# Nanobody designs against adenylate kinase

The target was adenylate kinase from the FCB group, possibly a single domain of it.

Target sequence: MRIVFFGSPGSGKGTQAAELAKAYSLIHVSTGEIFRAKVLDGTRIGKRIGDTIAAGSLVDDITTNYVLFKAIEGLNRFLVDGYPRNIAQARSFDVHLKNTRRELTCALFLDVPMEVAEERLMLRRSQRHDKVENYRRADDAPAVIHRRFDVYKRETEPLIQYYSDRIIRVDGTGSPAEVTHKIVKALQKWG

Starting nanobody, numbered sequentially like the target: QVQLQESGGGLVQSGGSLRLSCAASRNISSFYTMGWYRQAPGNQRELVASIYGDGRTAYVDSVKGRFTISRDIAENTVYLQMNSLNPEDTAVYYCKGLLKERGKYINYWGKGTQVTVSS

Backbone model:
């Protein structure tokens, strides 16, 4: 089982990705978490990634593909969160999987309207994060939120059509538990 | 047309309490969320508290334990009980409703009510 999991900023995809990876014994690969860790490593590349993310922009495709393909090397059971984020990445991913004798099982799209997602991001920004490191995400800043939505609509939303033959669309409006239930139900019907 | 009307604002001393009301022209259970936002002079409008159509609530950290959002479905009214007020709570408070109409989610805003907390 090899899943890409995508949705708008504030859709709750990170929370759901973690729950699903646990439920299906998948390796959860989050490019957002990988990039945030590289920001903290003190390298020039980490600083450049941090500046790009803080501005609400996407990291370049070469860097992103390298990081992801290395993270999934030798894995047959994974859930990828935050990648692909544009058509070029999606094409590169399909080629990479084919060259390594793997195939995407499905694309999972968590469908949340911008108005709902914006409210969730504002709430997340106001709350402490004690899970791994107690820090506030730079890309949750109010000035950056609208930039993130604009980038998502332009670069990532076209993936709905790109994956149209392999997409599972799930309504992400509801409590976290309700959304998890909808996703599990949709995956059961798929496979 | 959806209308939201706030009331209950005013002047209060630090440590005091106020209860804000938001009367809606539509069944409040039909909203995806209703909630309170506030805007102090020179600042952006910020979320305070939300209540979902199913009754679940959410709060920003700065008001947890001091503010309580609630509703009366029969009166079509959402409330914000504000306790232990301090001067930093001074703002115009806005009621907001997020409603799904014809497959689209639309925000509706009230006109606001002033809350002033004196030191």
């Amino acid at each position: 089982m090899r899943i890409v999991f995508f949705g708008s900023p504030g859709s709750g995809k990170g929370t759901q990705a973690a729950e699903l990876a646990k439920a299906y014994s998948l390796i959860h690969v989050s490019t957002g978490e990988i990039f945030r860790a590289k920001v903290l490593d003190g390298t020039r590349i980490g600083k450049r990634i941090g500046d790009t993310i803080a501005a609400g922009s996407l990291v370049d495709d070469i860097t992103t593909n390298y990081v992801l393909f290395k993270a999934i090397e030798g894995l047959n059971r994974f859930l990828v969160d935050g990648y692909p984020r544009n058509i070029a990445q999606a094409r590169s991913f399909d080629v990479h999987l084919k060259n390594t004798r793997r195939e995407l099982t499905c694309a999972l799209f968590l469908d949340v309207p911008m108005e709902v997602a914006e409210e969730r991001l504002m709430l997340r920004r106001s709350q402490r994060h004690d899970k791994v490191e107690n820090y506030r995400r730079a890309d949750d800043a109010p000035a950056v939120i609208h930039r993130r939505f604009d980038v998502y609509k332009r670069e990532t939303e076209p993936l709905i059509q790109y994956y149209s033959d392999r997409i599972i669309r799930v309504d992400g409006t509801g409590s976290p538990a309700e959304v998890t239930h909808k996703i599990v139900k949709a995956l059961q019907k798929w496979g | 047309q959806v209308q939201l009307q706030e009331s209950g604002g005013g002047l209060v001393q630090s440590g005091g309490s106020l209860r804000l009301s938001c009367a809606a022209s539509r069944n409040i259970s039909s909203f995806y969320t209703m909630g309170w936002y506030r805007q102090a002079p020179g600042n952006q409008r910020e979320l305070v508290a939300s209540i979902y159509g199913d009754g679940r609530t959410a709060y920003v950290d700065s008001v947890k334990g001091r503010f309580t959002i609630s509703r009366d479905i029969a009166e079509n009214t959402v409330y914000l009980q504000m306790n232990s007020l301090n001067p930093e709570d001074t703002a115009v408070y806005y009621c907001k409703g997020l409603l799904k109409e014809r497959g689209k989610y639309i925000n509706y805003w009230g006109k606001g009510t002033q809350v002033t907390v004196s030191s």

Every structure here, and every gain, loss or lack of change in binding, was computed rather than measured.

## CDR3 and CDR1 beside the target's P113–E119

The first design made the mutation K96N in CDR3, where the lysine formed a salt bridge with the target's E119. Predicted affinity fell, and the starting nanobody remained the template. The variant could not be placed reliably, but a shorter, neutral asparagine cannot supply the charge pairing, which probably explains the loss.

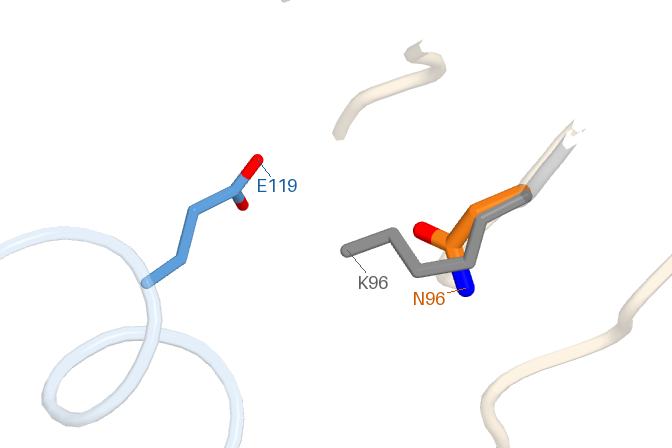
K96N, overlaid on the template's pose beside E119, with the old side chain gray, the new one orange and target residues blue. Throughout, dashed lines are the polar contacts of just the one model drawn; some don't hold up in repeat predictions, and the text doesn't count them.

L98M replaced a CDR3 leucine lying against the target's E115 and V116. This design was predicted to bind more tightly and became the template. Methionine kept both neighbors, while the binder's T33 lost its hydrogen bond to target E119. The flexible, unbranched side chain may simply have fitted that surface better.

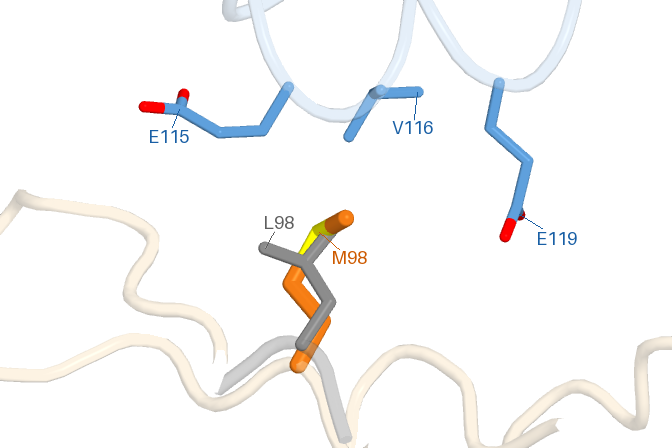
L98M with target E115, V116 and E119.

Y105H changed the CDR3 tyrosine that rested on the target's P113 and V116. Predicted affinity dropped sharply, and no dependable pose emerged. In these surroundings, the smaller, more polar ring perhaps covered the nonpolar patch less well.

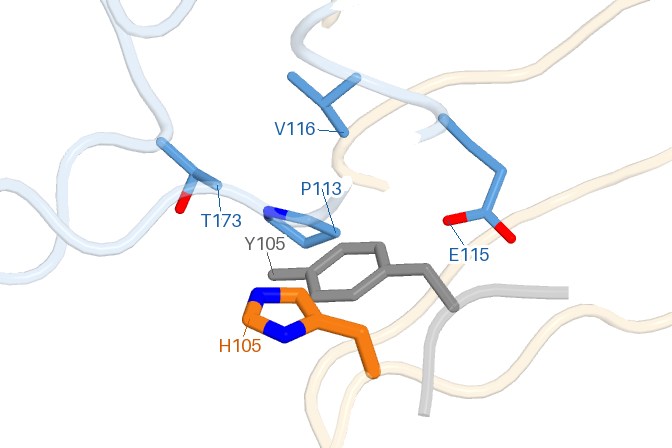
Y105H with target P113, E115, V116 and T173.

In CDR1, T33V altered a threonine that now only grazed the target's E119. The design was predicted to bind more weakly, and its placement was uncertain. Valine is about the same size and the hydrogen bond had already gone, so the contacts offer no clear explanation.

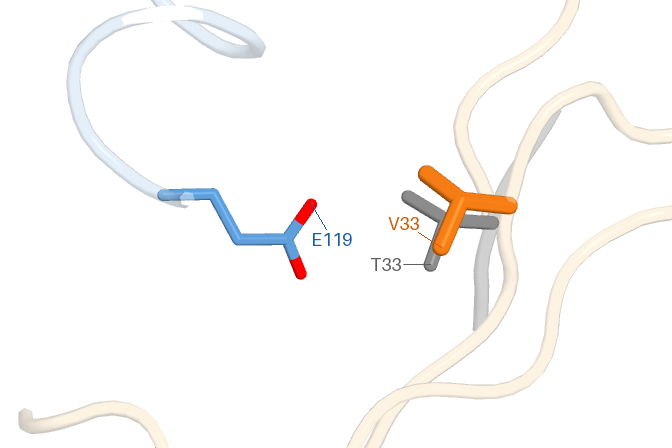
T33V beside target E119.

S29L+T33L+Y105H combined a serine that had no lasting target contact, the threonine at the edge of target E119, and the tyrosine on target P113 and V116. Predicted binding was far weaker, with no trustworthy pose. Y105H had been similarly costly alone, so the two leucines evidently did not compensate here.

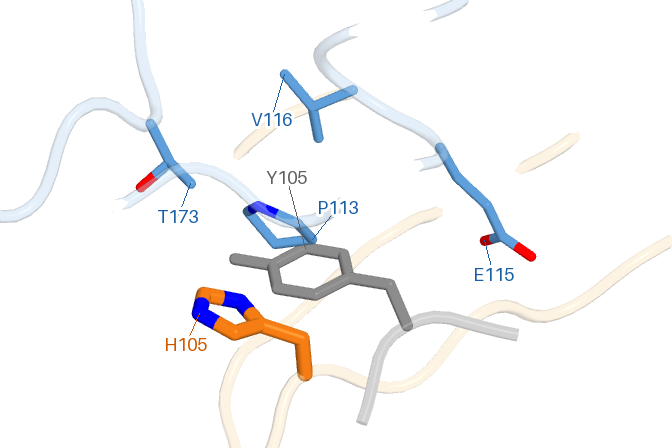
Y105H from the triple mutant, with target P113, E115, V116 and T173.

Y32Q+Y59F+Y105Q changed three tyrosines. Y32 lay on the target's V116 and T173, Y59 brushed its L123 and Q127, and Y105 covered its P113 and V116. Predicted affinity fell steeply, and the binding mode was unresolved. Removing both rings around target V116 may have been too much, though the mutations cannot be judged separately.

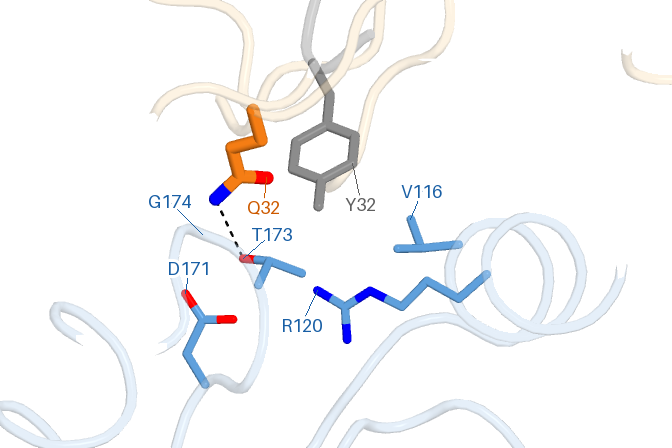
Y32Q with target V116, R120, D171, T173 and G174.

Y105I put an aliphatic side chain in place of the ring on target P113 and V116. It was predicted to bind much more weakly and found no convincing pose. Hydrophobicity alone seemed insufficient, perhaps because a flat ring sits against proline better than a branched chain does.

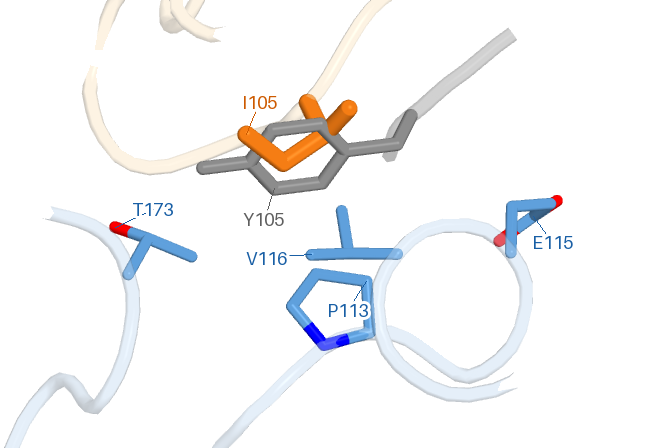
Y105I with target P113, E115, V116 and T173.

## CDR2 near the target's L123 and S175

Y52M replaced a tyrosine in only glancing contact with the target's E119 and L123. Predicted affinity declined, and the variant's position was left uncertain. Such light contacts hardly account for that, although the ring may have helped shape CDR2.

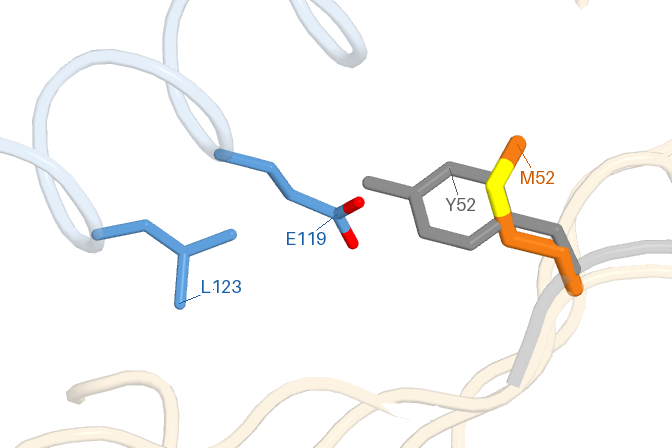
Y52M with target E119 and L123.

Y59W enlarged the aromatic residue that skimmed target L123 and Q127. The model predicted weaker binding and gave no reliable pose. The bulkier ring may have been awkward to accommodate, but the contacts do not settle the cause.

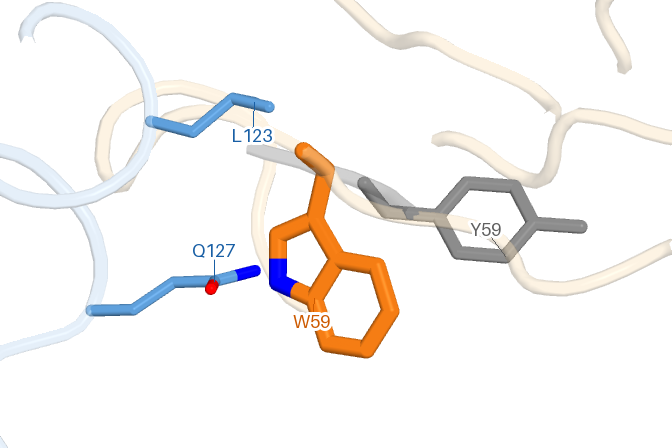
Y59W with target L123 and Q127.

R56G removed the side chain that leaned on the target's S175. The design was predicted to bind more weakly, without a settled orientation. Glycine would give up that contact and loosen the loop, and it would also remove a positive charge from an acidic neighborhood.

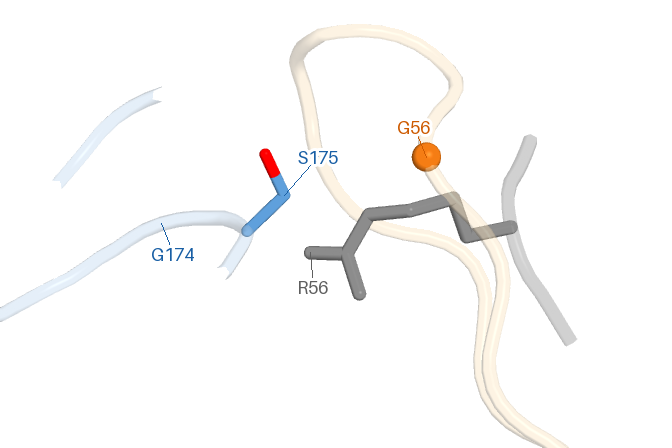
R56G with target G174 and S175.

## Binder position 33 and the CDR3 patch

In T33R+M98I+Y105A, the threonine had grazed target E119, the methionine had lain on target E115 and V116, and the tyrosine had covered target P113 and V116. Predicted affinity fell a long way, and no pose was dependable. Losing the ring at 105 was a plausible cause, though either other mutation could have contributed.

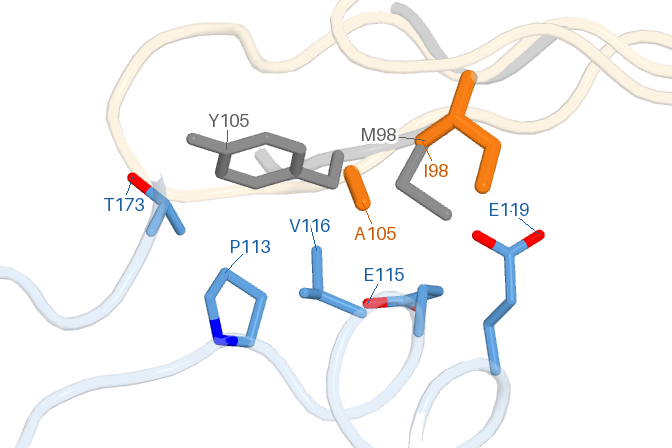
Y105A and M98I, overlaid on the template's pose, with target P113, E115, V116, E119 and T173.

T33H alone placed an imidazole where threonine had just reached the target's E119. Much weaker binding was predicted, with the placement in doubt. A rigid ring may fit poorly in this space.

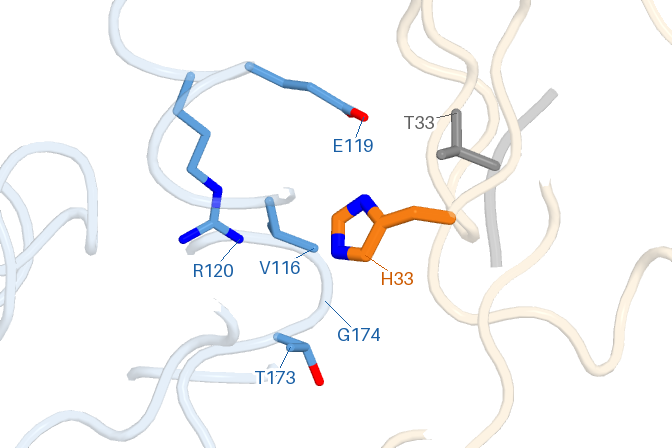
T33H with target V116, E119, R120, T173 and G174.

T33L+Y105H+N107Q again changed the threonine near target E119 and the tyrosine on target P113 and V116, along with an asparagine that scarcely reached target E115. This design was predicted to bind far more tightly and became the template, carrying L98M with it.

The binder's L33 now packed against target E119, H105 kept target P113, and the longer Q107 lay against target E115. Elsewhere, binder L47 gained contact with target E119 and binder Y52 settled onto target G174 and S175, while binder M98 left target V116. The interface appeared to have shifted as a whole. T33L and Y105H had fared badly alongside S29L, which hints that glutamine at 107 or keeping serine at 29 mattered, but no design isolated either.

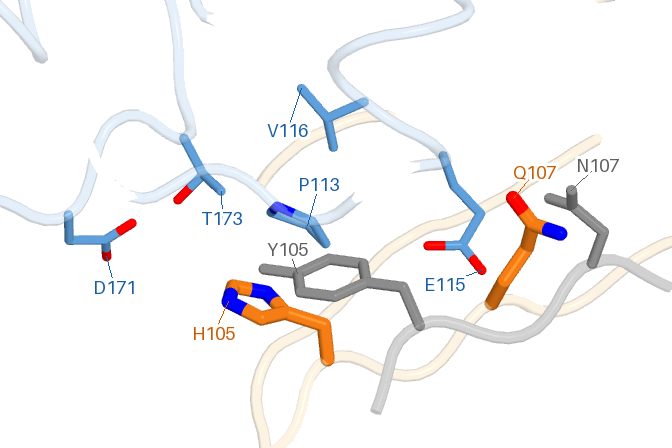
Y105H and N107Q with target P113, E115, V116, D171 and T173.

## Around the target's E119 and G174–E178

L33K+Y52H+D54T changed the leucine on target E119, the tyrosine on target G174 and S175, and an aspartate that hydrogen-bonded to target S175 while pressing against the like-charged target E178. Predicted affinity plunged, and the variant had no credible pose. Any relief of charge repulsion was apparently outweighed, possibly by lost packing.

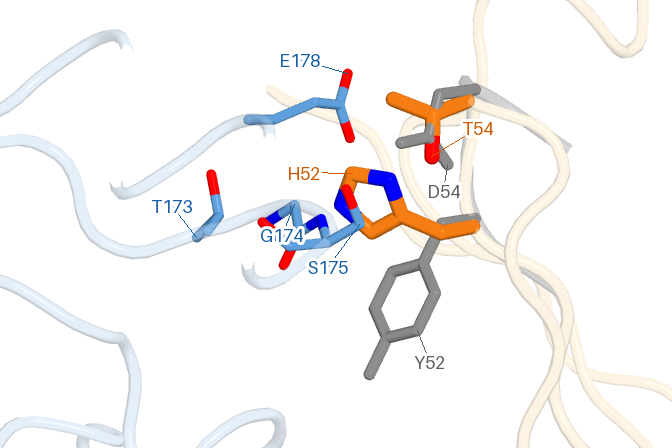
Y52H and D54T, overlaid on the template's pose, with target T173, G174, S175 and E178.

K96H exchanged the lysine that still formed the salt bridge to target E119. The design was predicted to bind far more weakly and could not be positioned with confidence. Histidine is shorter and mostly neutral, so, like asparagine, it probably lacked both the reach and the charge.

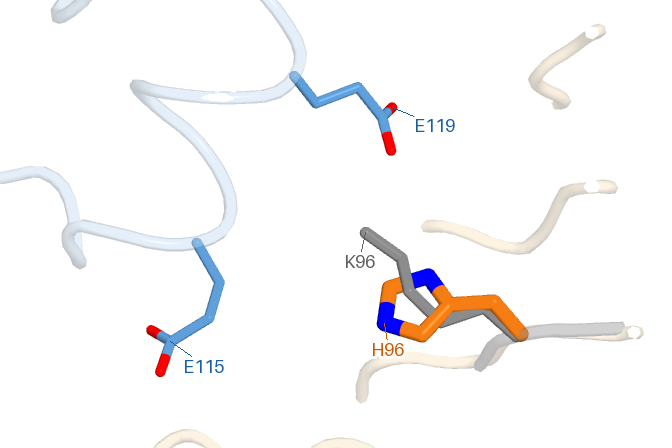
K96H, overlaid on the template's pose, with target E115 and E119.

Y52H on its own changed the ring resting on target G174 and S175. A large fall in predicted affinity followed, with no secure pose, so this mutation could have sufficed to explain the preceding triple mutant. Together with Y52M, it suggested that the position needs tyrosine's broad face or its hydroxyl.

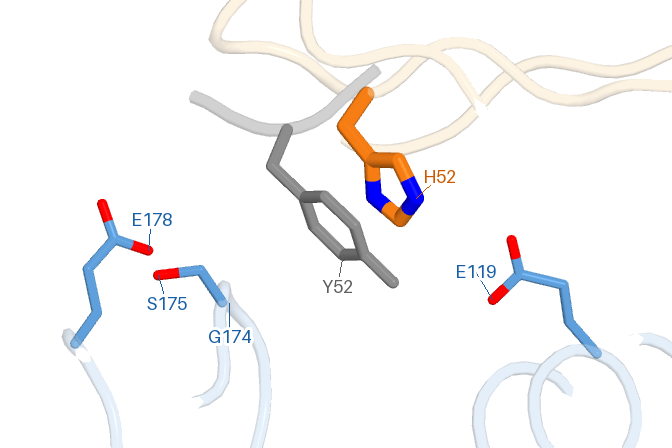
Y52H with target E119, G174, S175 and E178.

Y32D+D54F+Y59M replaced the tyrosine on target V116 and T173, the aspartate beside target S175 and E178, and the tyrosine grazing target L123 and S126. Predicted binding weakened greatly, and the arrangement was unresolved. Trading a packed ring for a carboxylate on this acidic face seems unfavorable, as does losing the hydrogen bond at 54, but their shares are unknown.

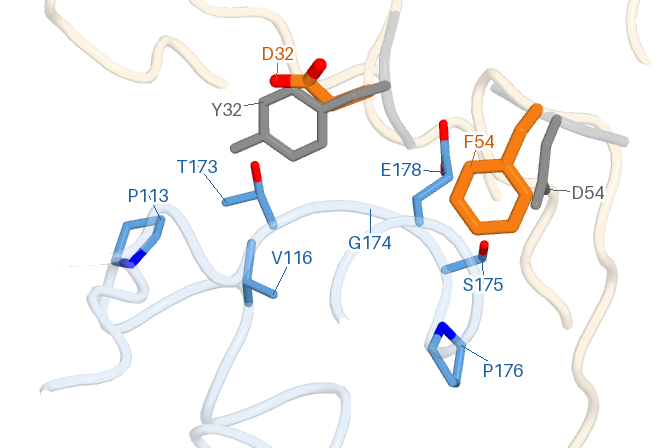
Y32D and D54F, overlaid on the template's pose, with target P113, V116, T173–P176 and E178.

S50T added a methyl group to the CDR2 serine that hydrogen-bonded to the target's E119. Predicted affinity rose, and the mutation was kept. Threonine preserved the hydrogen bond and also packed against the glutamate, which likely explains the gain. Binder M98 regained target V116, while binder L33 lost its packing on target E119.

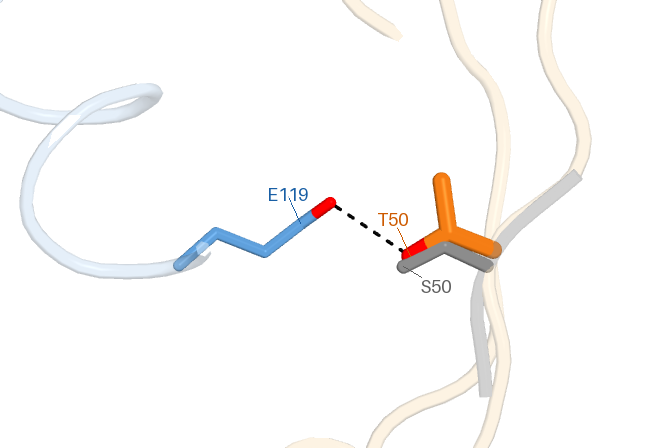
S50T beside target E119.

## The whole interface

The best design was this last one, T33L+S50T+L98M+Y105H+N107Q relative to the start. It was predicted to bind far more tightly than the starting nanobody, with moderate confidence in the modelled interface.

Its sequence: QVQLQESGGGLVQSGGSLRLSCAASRNISSFYLMGWYRQAPGNQRELVATIYGDGRTAYVDSVKGRFTISRDIAENTVYLQMNSLNPEDTAVYYCKGMLKERGKHIQYWGKGTQVTVSS

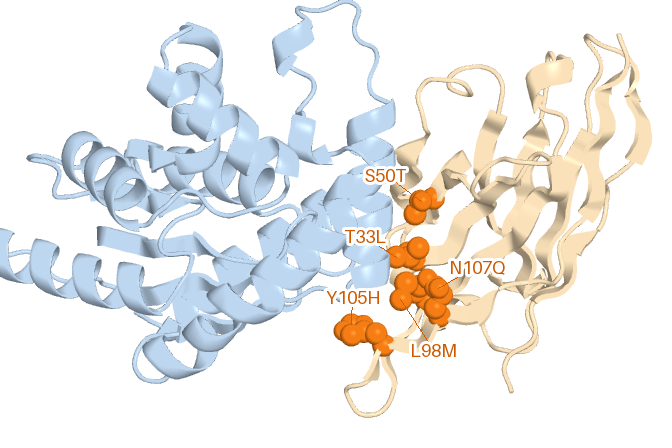
The final complex, with the target pale blue, the binder pale orange and the side chains that differ from the start as orange spheres.

The predictions favored a binder organized around the target's E119, with lysine at 96 for the salt bridge and a hydroxyl at 50, where threonine added packing. The binder's framework contributed too: Y37 hydrogen-bonded to E119, and L47 lay across the target's E119, M122 and L123. Binder A58, V60 and D61 continued along target L123 to R128, although none of these supporting residues was varied.

On the target's P113, E115 and V116, the predictions favored flexible methionine at binder position 98 and a ring at 105. Histidine served there only in company with L33 and Q107. Toward target T173–E178, they favored keeping the binder's Y32, Y52 and R56. Binder D54 stayed despite its acidic neighbor, but it and Y32 were only ever changed in combinations.

The predictions argued against neutral residues at binder position 96, valine or histidine in place of threonine at 33, replacing Y52, enlarging Y59 and stripping position 56 to glycine. They also discouraged changing Y105 in isolation, since its replacement depended on the rest of the interface.